The target was dynein axonemal light chain 1.

Target sequence: MEAVGDTLEELWISYNFIEKLKGIHVMKKLKILYMSNNLVKDWAEFVKLADLPCLEDLVFVGNPLEEKHSAENNWIEEATKRVPKLKKLDGTPVIKEDEEEEN

Starting binder sequence: GKVLNVQARFRDKKGDSITAIARVVYEDGSPEFYFDYLEFRGVTPSMLAFLRKAYRELVELIRLLKEML

In silico complex, binder last:
Amino acid sequence: MEAVGDTLEELWISYNFIEKLKGIHVMKKLKILYMSNNLVKDWAEFVKLADLPCLEDLVFVGNPLEEKHSAENNWIEEATKRVPKLKKLDGTPVIKEDEEEEN
Amino acid sequence: GKVLNVQARFRDKKGDSITAIARVVYEDGSPEFYFDYLEFRGVTPSMLAFLRKAYRELVELIRLLKEML
Repeated sequence: MEAVGDTLEELWISYNFIEKLKGIHVMKKLKILYMSNNLVKDWAEFVKLADLPCLEDLVFVGNPLEEKHSAENNWIEEATKRVPKLKKLDGTPVIKEDEEEEN
Repeated sequence: GKVLNVQARFRDKKGDSITAIARVVYEDGSPEFYFDYLEFRGVTPSMLAFLRKAYRELVELIRLLKEML
């Protein structure tokens, strides 16, 4: 009975050779994930980050997926659409647009 | 061989924290752990119980991360 997610809140795994995010969802308390310069290339893997209920701050720059979409000028838009709870992506605050309706 | 570089911070409900910086050298068959840095912050008498829990989580984290390679 080994629970990896009871106390882990911050994880820095940049500059590794990670290709898949199978099982990432067990990190229920994870708020900060720095995984720059890995080998993730598919949206099907990236969307698994949406299963992290507490994730707020992600660094993903330097993965093939990010590099492709940065070259297309849509990385931030496409990533935040798929993981909408993010407060920060690659060092940049994610801004919510819908709070200015009243007054 | 390849090296998996990990820095992890664990927190308990009382606000105590453990930060671990580790390298896992994985070659044929047997991964080897190297702890480069361990830091404990907190004032609670139950730090040993928290350390044991965090260590078990770290071992499982590394096993999980190896599956992501």

All structures and outcomes described here were predicted by computation, and none was measured in an experiment.

## Step 1: R11H

Once R11H was introduced, the binder was predicted to be neither tighter nor weaker than the starting design, which remained the baseline. Arg11, on the binder's first strand, had formed salt bridges with target Glu9 and Glu10. Histidine replaced these with a hydrogen bond to Glu10 and kept both the backbone hydrogen bond to target Thr7 and the packing against Glu9, which apparently sufficed.

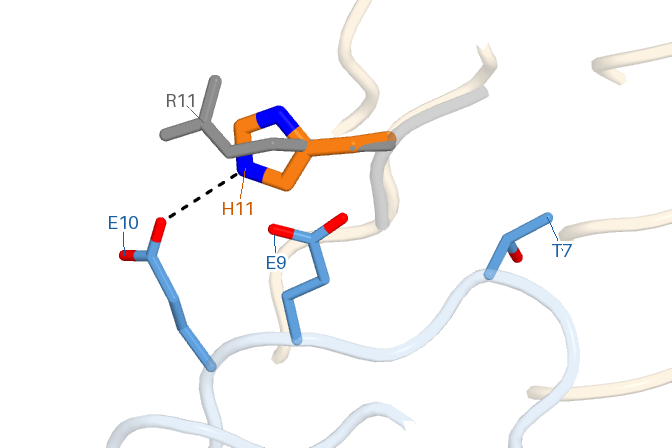
R11H beside target Thr7, Glu9 and Glu10, with the old side chain in gray, the new one in orange and target residues in blue. These views use one predicted model apiece and draw its polar contacts as dashes; the text goes by what most predictions agree on, which may be fewer bonds.

## Step 2: E60L

The prediction was that E60L left binding unchanged, and it was not kept. Glu60, on the binder's helix, lay against target Val4 and near the like charge of target Glu2. Leucine removed that charge pairing and still touched Val4, suggesting that the repulsion had cost little.

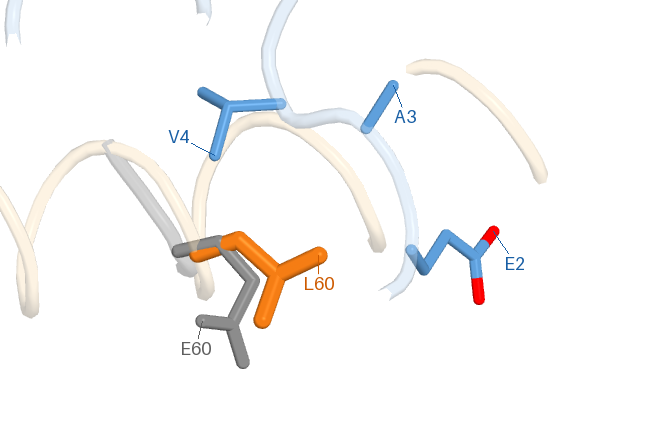
E60L with target Glu2, Ala3 and Val4.

## Step 3: R9Q

With R9Q in place, predicted binding fell, so the binder retained Arg9. Glutamine preserved this strand position's backbone hydrogen bonds to target Glu9 and Glu10, but lost the salt bridge to Glu10 and the contact with target Trp12. A shorter, neutral side chain was probably a poorer match for this acidic stretch.

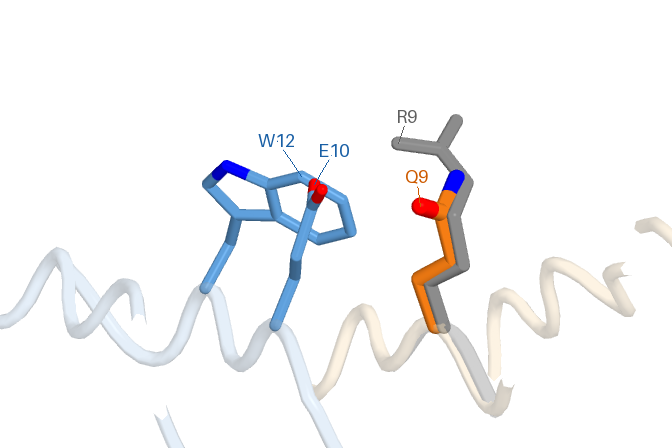
R9Q with target Glu10 and Trp12.

## Step 4: Q7R

Once Q7R was made, modelled affinity was about the same, and the baseline stood. Both residues at this strand position paired with the backbone of target Trp12 and rested against it. Binder Arg9 lost its own Trp12 contact without evident cost, pointing to the salt bridge as the more important loss in step 3.

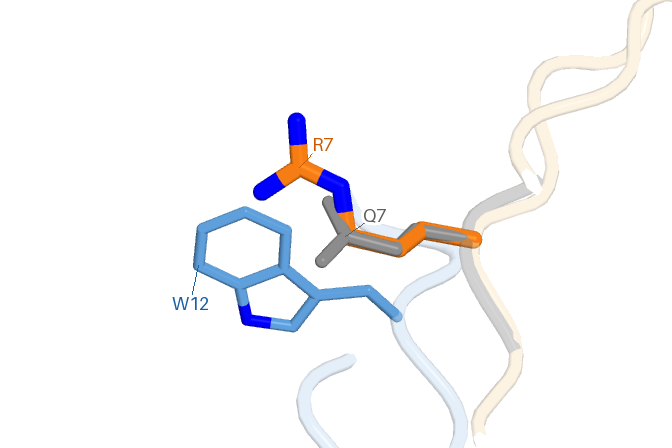
Q7R next to target Trp12.

## Step 5: E60D

E60D was expected to leave binding where it was, and was set aside. The shorter aspartate still reached target Val4 from the helix, but its charge no longer sat close to target Glu2. As with leucine, relieving that repulsion brought no apparent benefit.

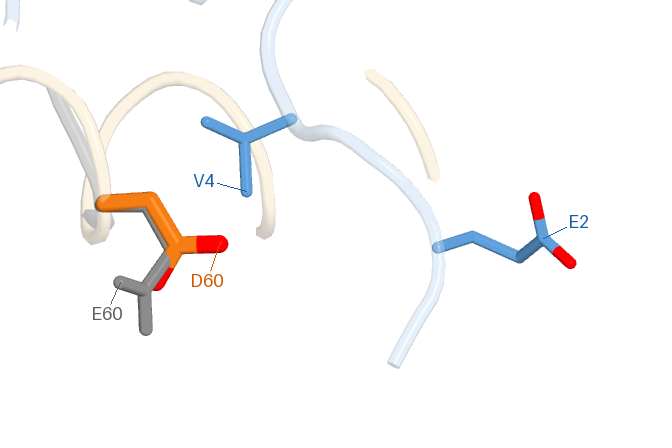
E60D with target Glu2 and Val4.

## Step 6: L69Q

With L69Q in place, predicted binding rose, and this variant became the baseline. Leu69, the binder's last residue, had rested against Phe17 and Ile18 in a target loop. Glutamine kept both contacts, and its amide added a hydrogen bond to the Phe17 backbone, which may have helped in this particular sequence. Binder Glu60 also ceased to lie near target Glu2, though earlier steps suggested this mattered little.

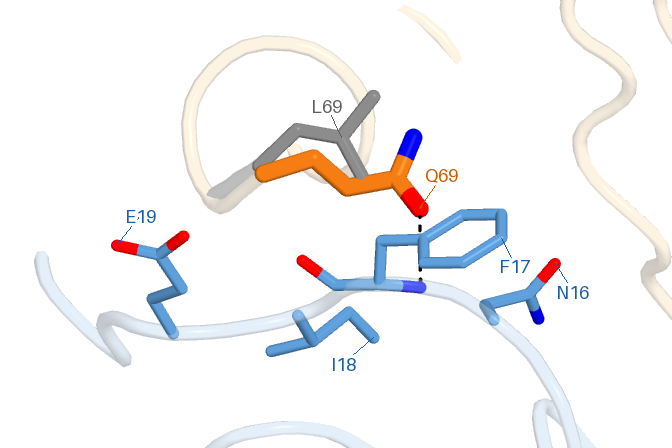
L69Q alongside target Asn16, Phe17, Ile18 and Glu19.

## Step 7: E60L

Once E60L was added to the Gln69 baseline, the binder was computed to hold neither more nor less tightly, and Glu60 stayed. Either side chain touched only target Val4, so a more hydrophobic partner for that valine seemed to offer nothing extra.

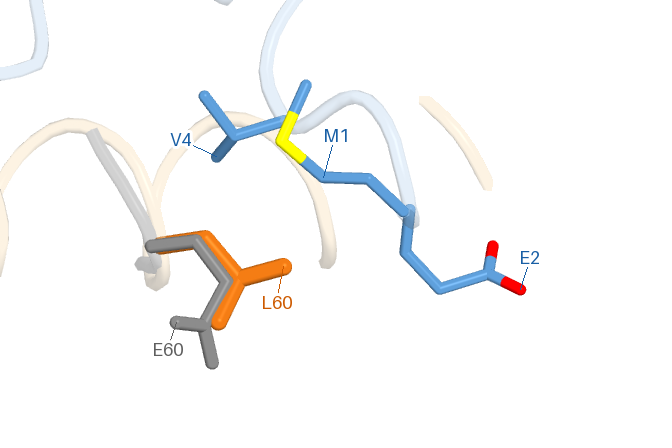
E60L with target Met1, Glu2 and Val4.

## Step 8: Q7R

The prediction for Q7R on the Gln69 baseline was unchanged binding, and it was not adopted. Arginine reproduced glutamine's backbone pairing and packing with target Trp12. Farther along the strand, binder Arg11 lost its salt bridge to target Glu10, which again appeared dispensable.

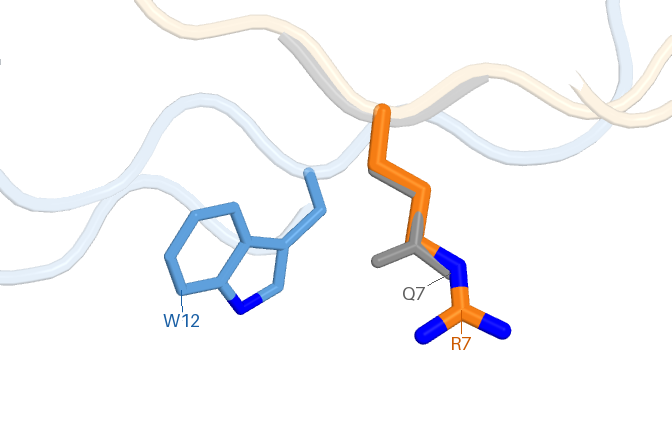
Q7R beside target Trp12.

## Step 9: K66M

With K66M in place, computed binding strengthened, and the change joined L69Q in the baseline. Neither lysine nor methionine at this position, late in the binder's helix, made a lasting contact with the target, so contacts did not explain the gain. Methionine generally suits helices, and an effect on the binder's own structure was one possibility.

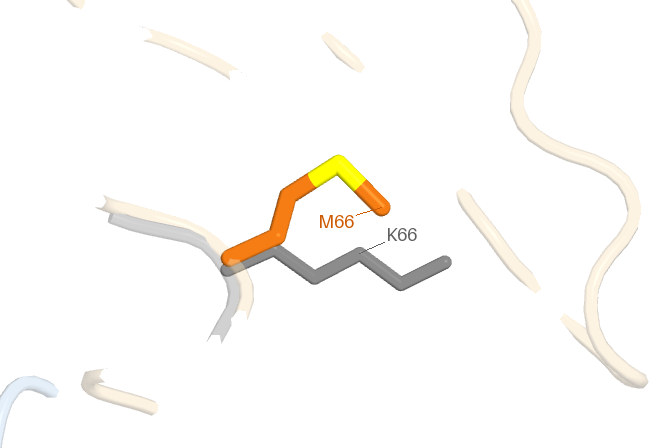
K66M on the binder, with no target residue near enough to draw.

## Step 10: E60A

Once E60A was introduced, the binder was predicted to be about as tight as before, and the baseline was retained. Even alanine's methyl group maintained the contact with target Val4, suggesting that this helix position needed neither length nor charge.

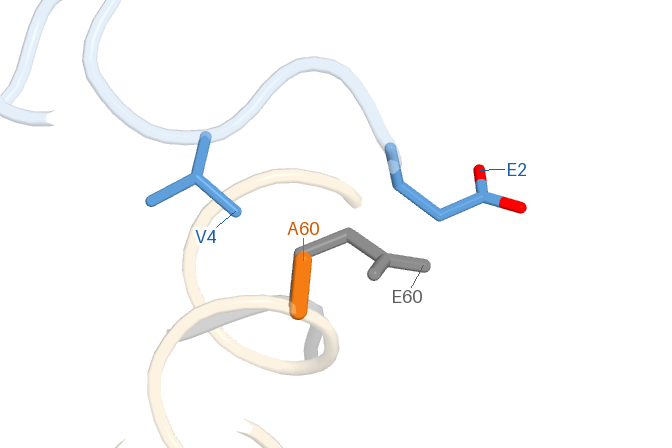
E60A with target Glu2 and Val4.

## Step 11: D28P

The prediction was that D28P strengthened binding greatly, and it was carried into the baseline. Position 28 lay in a binder loop, where neither residue engaged the target consistently. The only interface difference, a lost contact between binder Met68 and target Ile18, did not account for the result. Proline restricts backbone motion, so it may have steadied the loop and the surrounding fold.

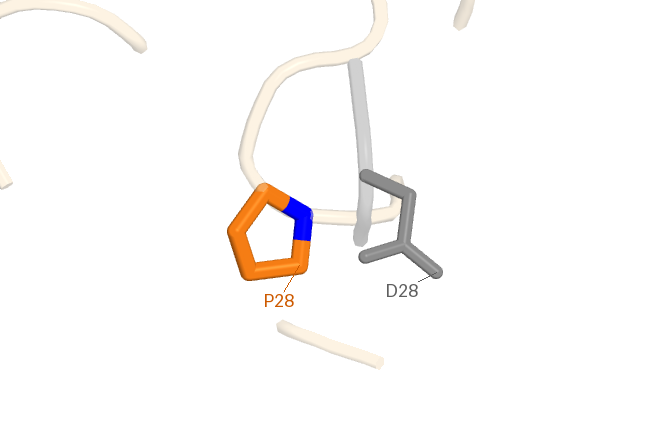
D28P with the old binder overlaid on the new pose and no target residue close enough to show.

## Step 12: Q69L

With the reversion Q69L in place, predicted binding stayed level, and Gln69 was kept. Leucine gave up the hydrogen bond to the backbone of target Phe17 but still lay against Phe17 and Ile18. Meanwhile, binder Lys53 gained packing and a salt bridge with target Glu2. Either this compensated, or the advantage of glutamine in step 6 depended on the rest of the sequence.

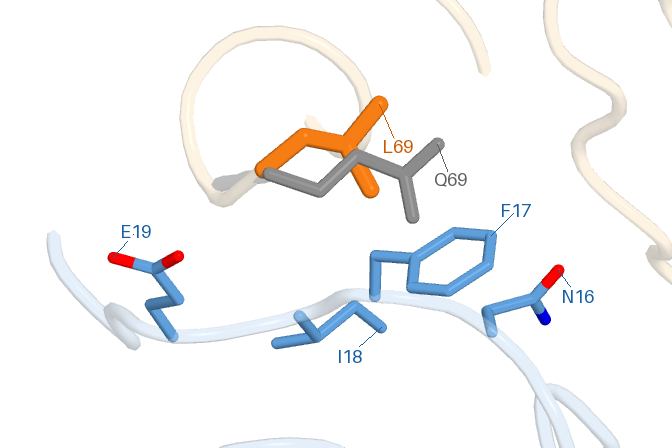
Q69L alongside target Asn16, Phe17, Ile18 and Glu19.

## Step 13: K53R

Once K53R was made, modelled binding was neither tighter nor weaker, and the change was dropped. Lys53, on the binder's helix, had touched target Asp6 and Thr7 and formed a salt bridge with Asp6. Arginine instead contacted and paired with target Glu2, in what looked like an even exchange of acidic partners.

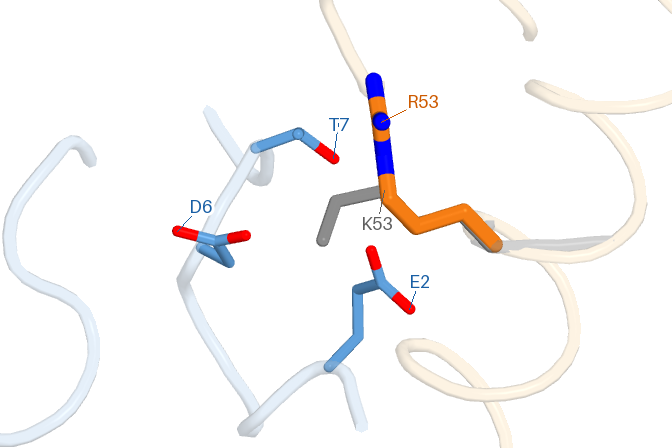
K53R with target Glu2, Asp6 and Thr7.

## Step 14: Q7R

Q7R, now on the baseline carrying Pro28 and Met66, was predicted to make no real difference to binding and was left out. Backbone pairing and packing with target Trp12 persisted, and the added positive charge found no acidic partner on the target.

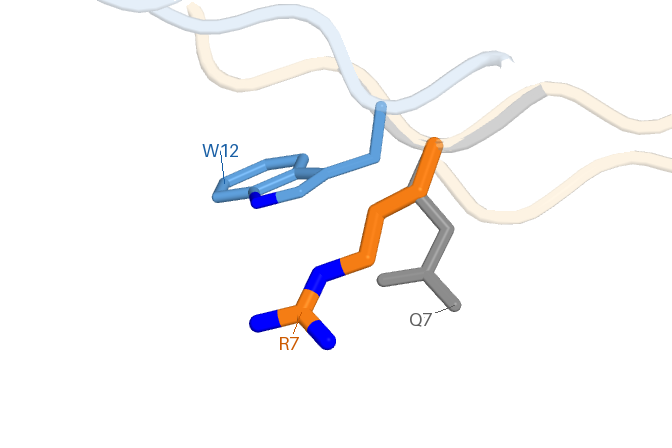
Q7R with target Trp12.

## Step 15: M68W

With M68W in place, computed binding held steady, and Met68 remained at the end of the binder's helix. Tryptophan preserved the backbone hydrogen bonds to target Glu19 and Lys20 and the packing against Lys20, Leu21 and Ile24. It also reached target Ile18 and Met27 and hydrogen-bonded to the Lys22 backbone.

However, binder Leu61 lost contact with target Met27, binder Gln69 with target Ile18, and binder Arg9 with target Trp12. The large ring seemed partly to take over its neighbours' contacts, leaving no net gain.

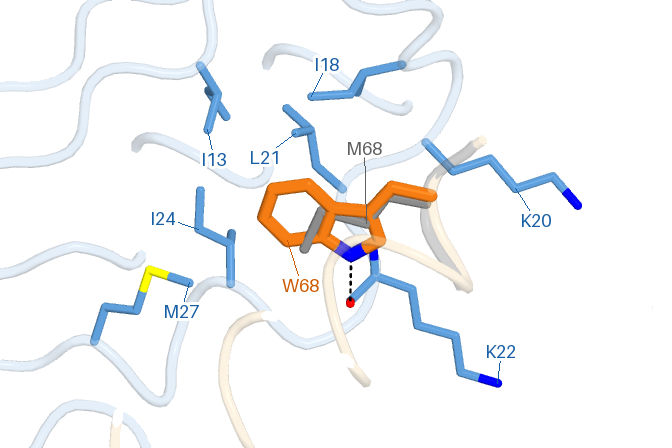
M68W among target Ile13, Ile18, Lys20, Leu21, Lys22, Ile24 and Met27.

## Step 16: L64I

Once L64I was introduced, expected affinity was much the same, and the baseline stood. Isoleucine kept this helix position's contact with target Gly23 and added one with target Val4. Binder Met68 regained target Ile18, while binder Arg9 lost target Trp12. These small shifts in packing apparently counted for little.

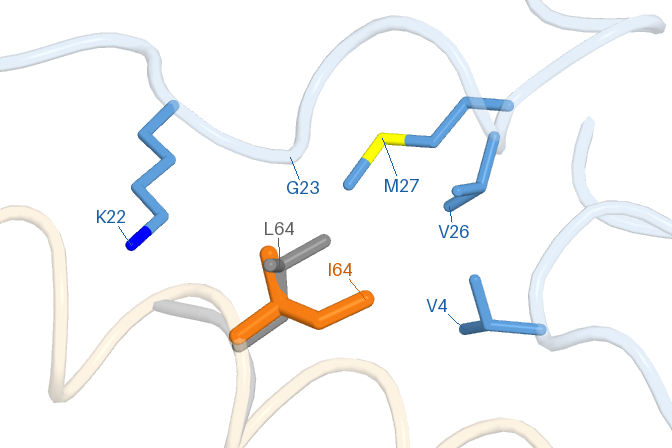
L64I with target Val4, Lys22, Gly23, Val26 and Met27.

## Step 17: R11M

The prediction was that R11M left binding unchanged, and it was not kept. Methionine could not form the salt bridge to target Glu9, but it still lay against that residue and retained the backbone hydrogen bond to target Thr7. Together with step 1, this suggested that charge was optional at this strand position.

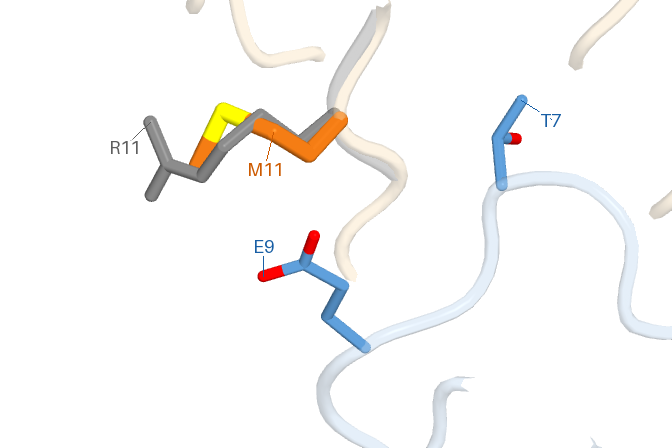
R11M beside target Thr7 and Glu9.

## Step 18: Q7V

With Q7V in place, modelled binding stayed level, and Gln7 remained. Valine, a branched residue well suited to strands, kept the backbone pairing and packing with target Trp12. As arginine had done the same, the position appeared to rely more on its backbone than on any particular side chain.

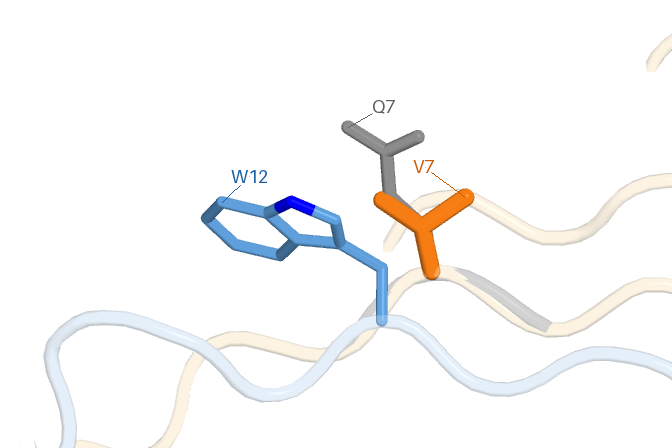
Q7V next to target Trp12.

## The resulting design and what the target favored

The best design combined D28P, K66M and L69Q, and its predicted binding was far better than that of the start, with a confidently modelled interface.

Final binder sequence: GKVLNVQARFRDKKGDSITAIARVVYEPGSPEFYFDYLEFRGVTPSMLAFLRKAYRELVELIRLLMEMQ

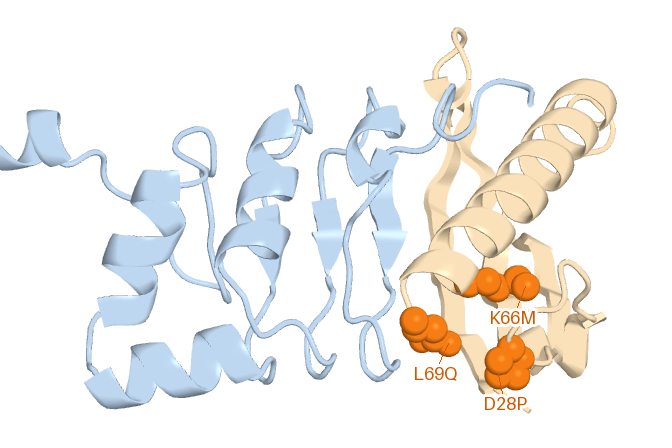
The whole final complex, with the target in pale blue, the binder in pale orange and the side chains that differ from the start as orange spheres.

The predictions favored a binder strand whose positions 7, 9 and 11 paired with the target backbone between Thr7 and Trp12. Arginine was preferred at binder position 9, probably for its salt bridge to target Glu10. Position 7 accepted glutamine, arginine or valine, and position 11 accepted arginine, histidine or methionine. Binder Leu4, Asn5, Val6 and Phe10 extended this contact surface but were never varied.

On the helix, binder Leu61, Leu64, Leu65 and Met68 presented a hydrophobic face to target residues including Leu8, Leu11, Ile13, Leu21, Gly23, Ile24 and Met27. Binder Glu57 hydrogen-bonded to the target loop from Gly5 to Leu8, and binder Phe50 rested on target Thr7, though neither was varied. Binder position 53 found an acidic partner with either lysine or arginine, and position 60 tolerated acidic and nonpolar residues alike. At the binder's tip, Gln69 matched or outperformed leucine against target Phe17 and Ile18, depending on the background.

Away from the interface, the predictions favored binder Met66 and especially Pro28, possibly through effects on the fold. They argued against replacing Arg9 with a shorter, neutral residue such as glutamine, and gave no reward for extra charge at position 7 or extra bulk at position 68.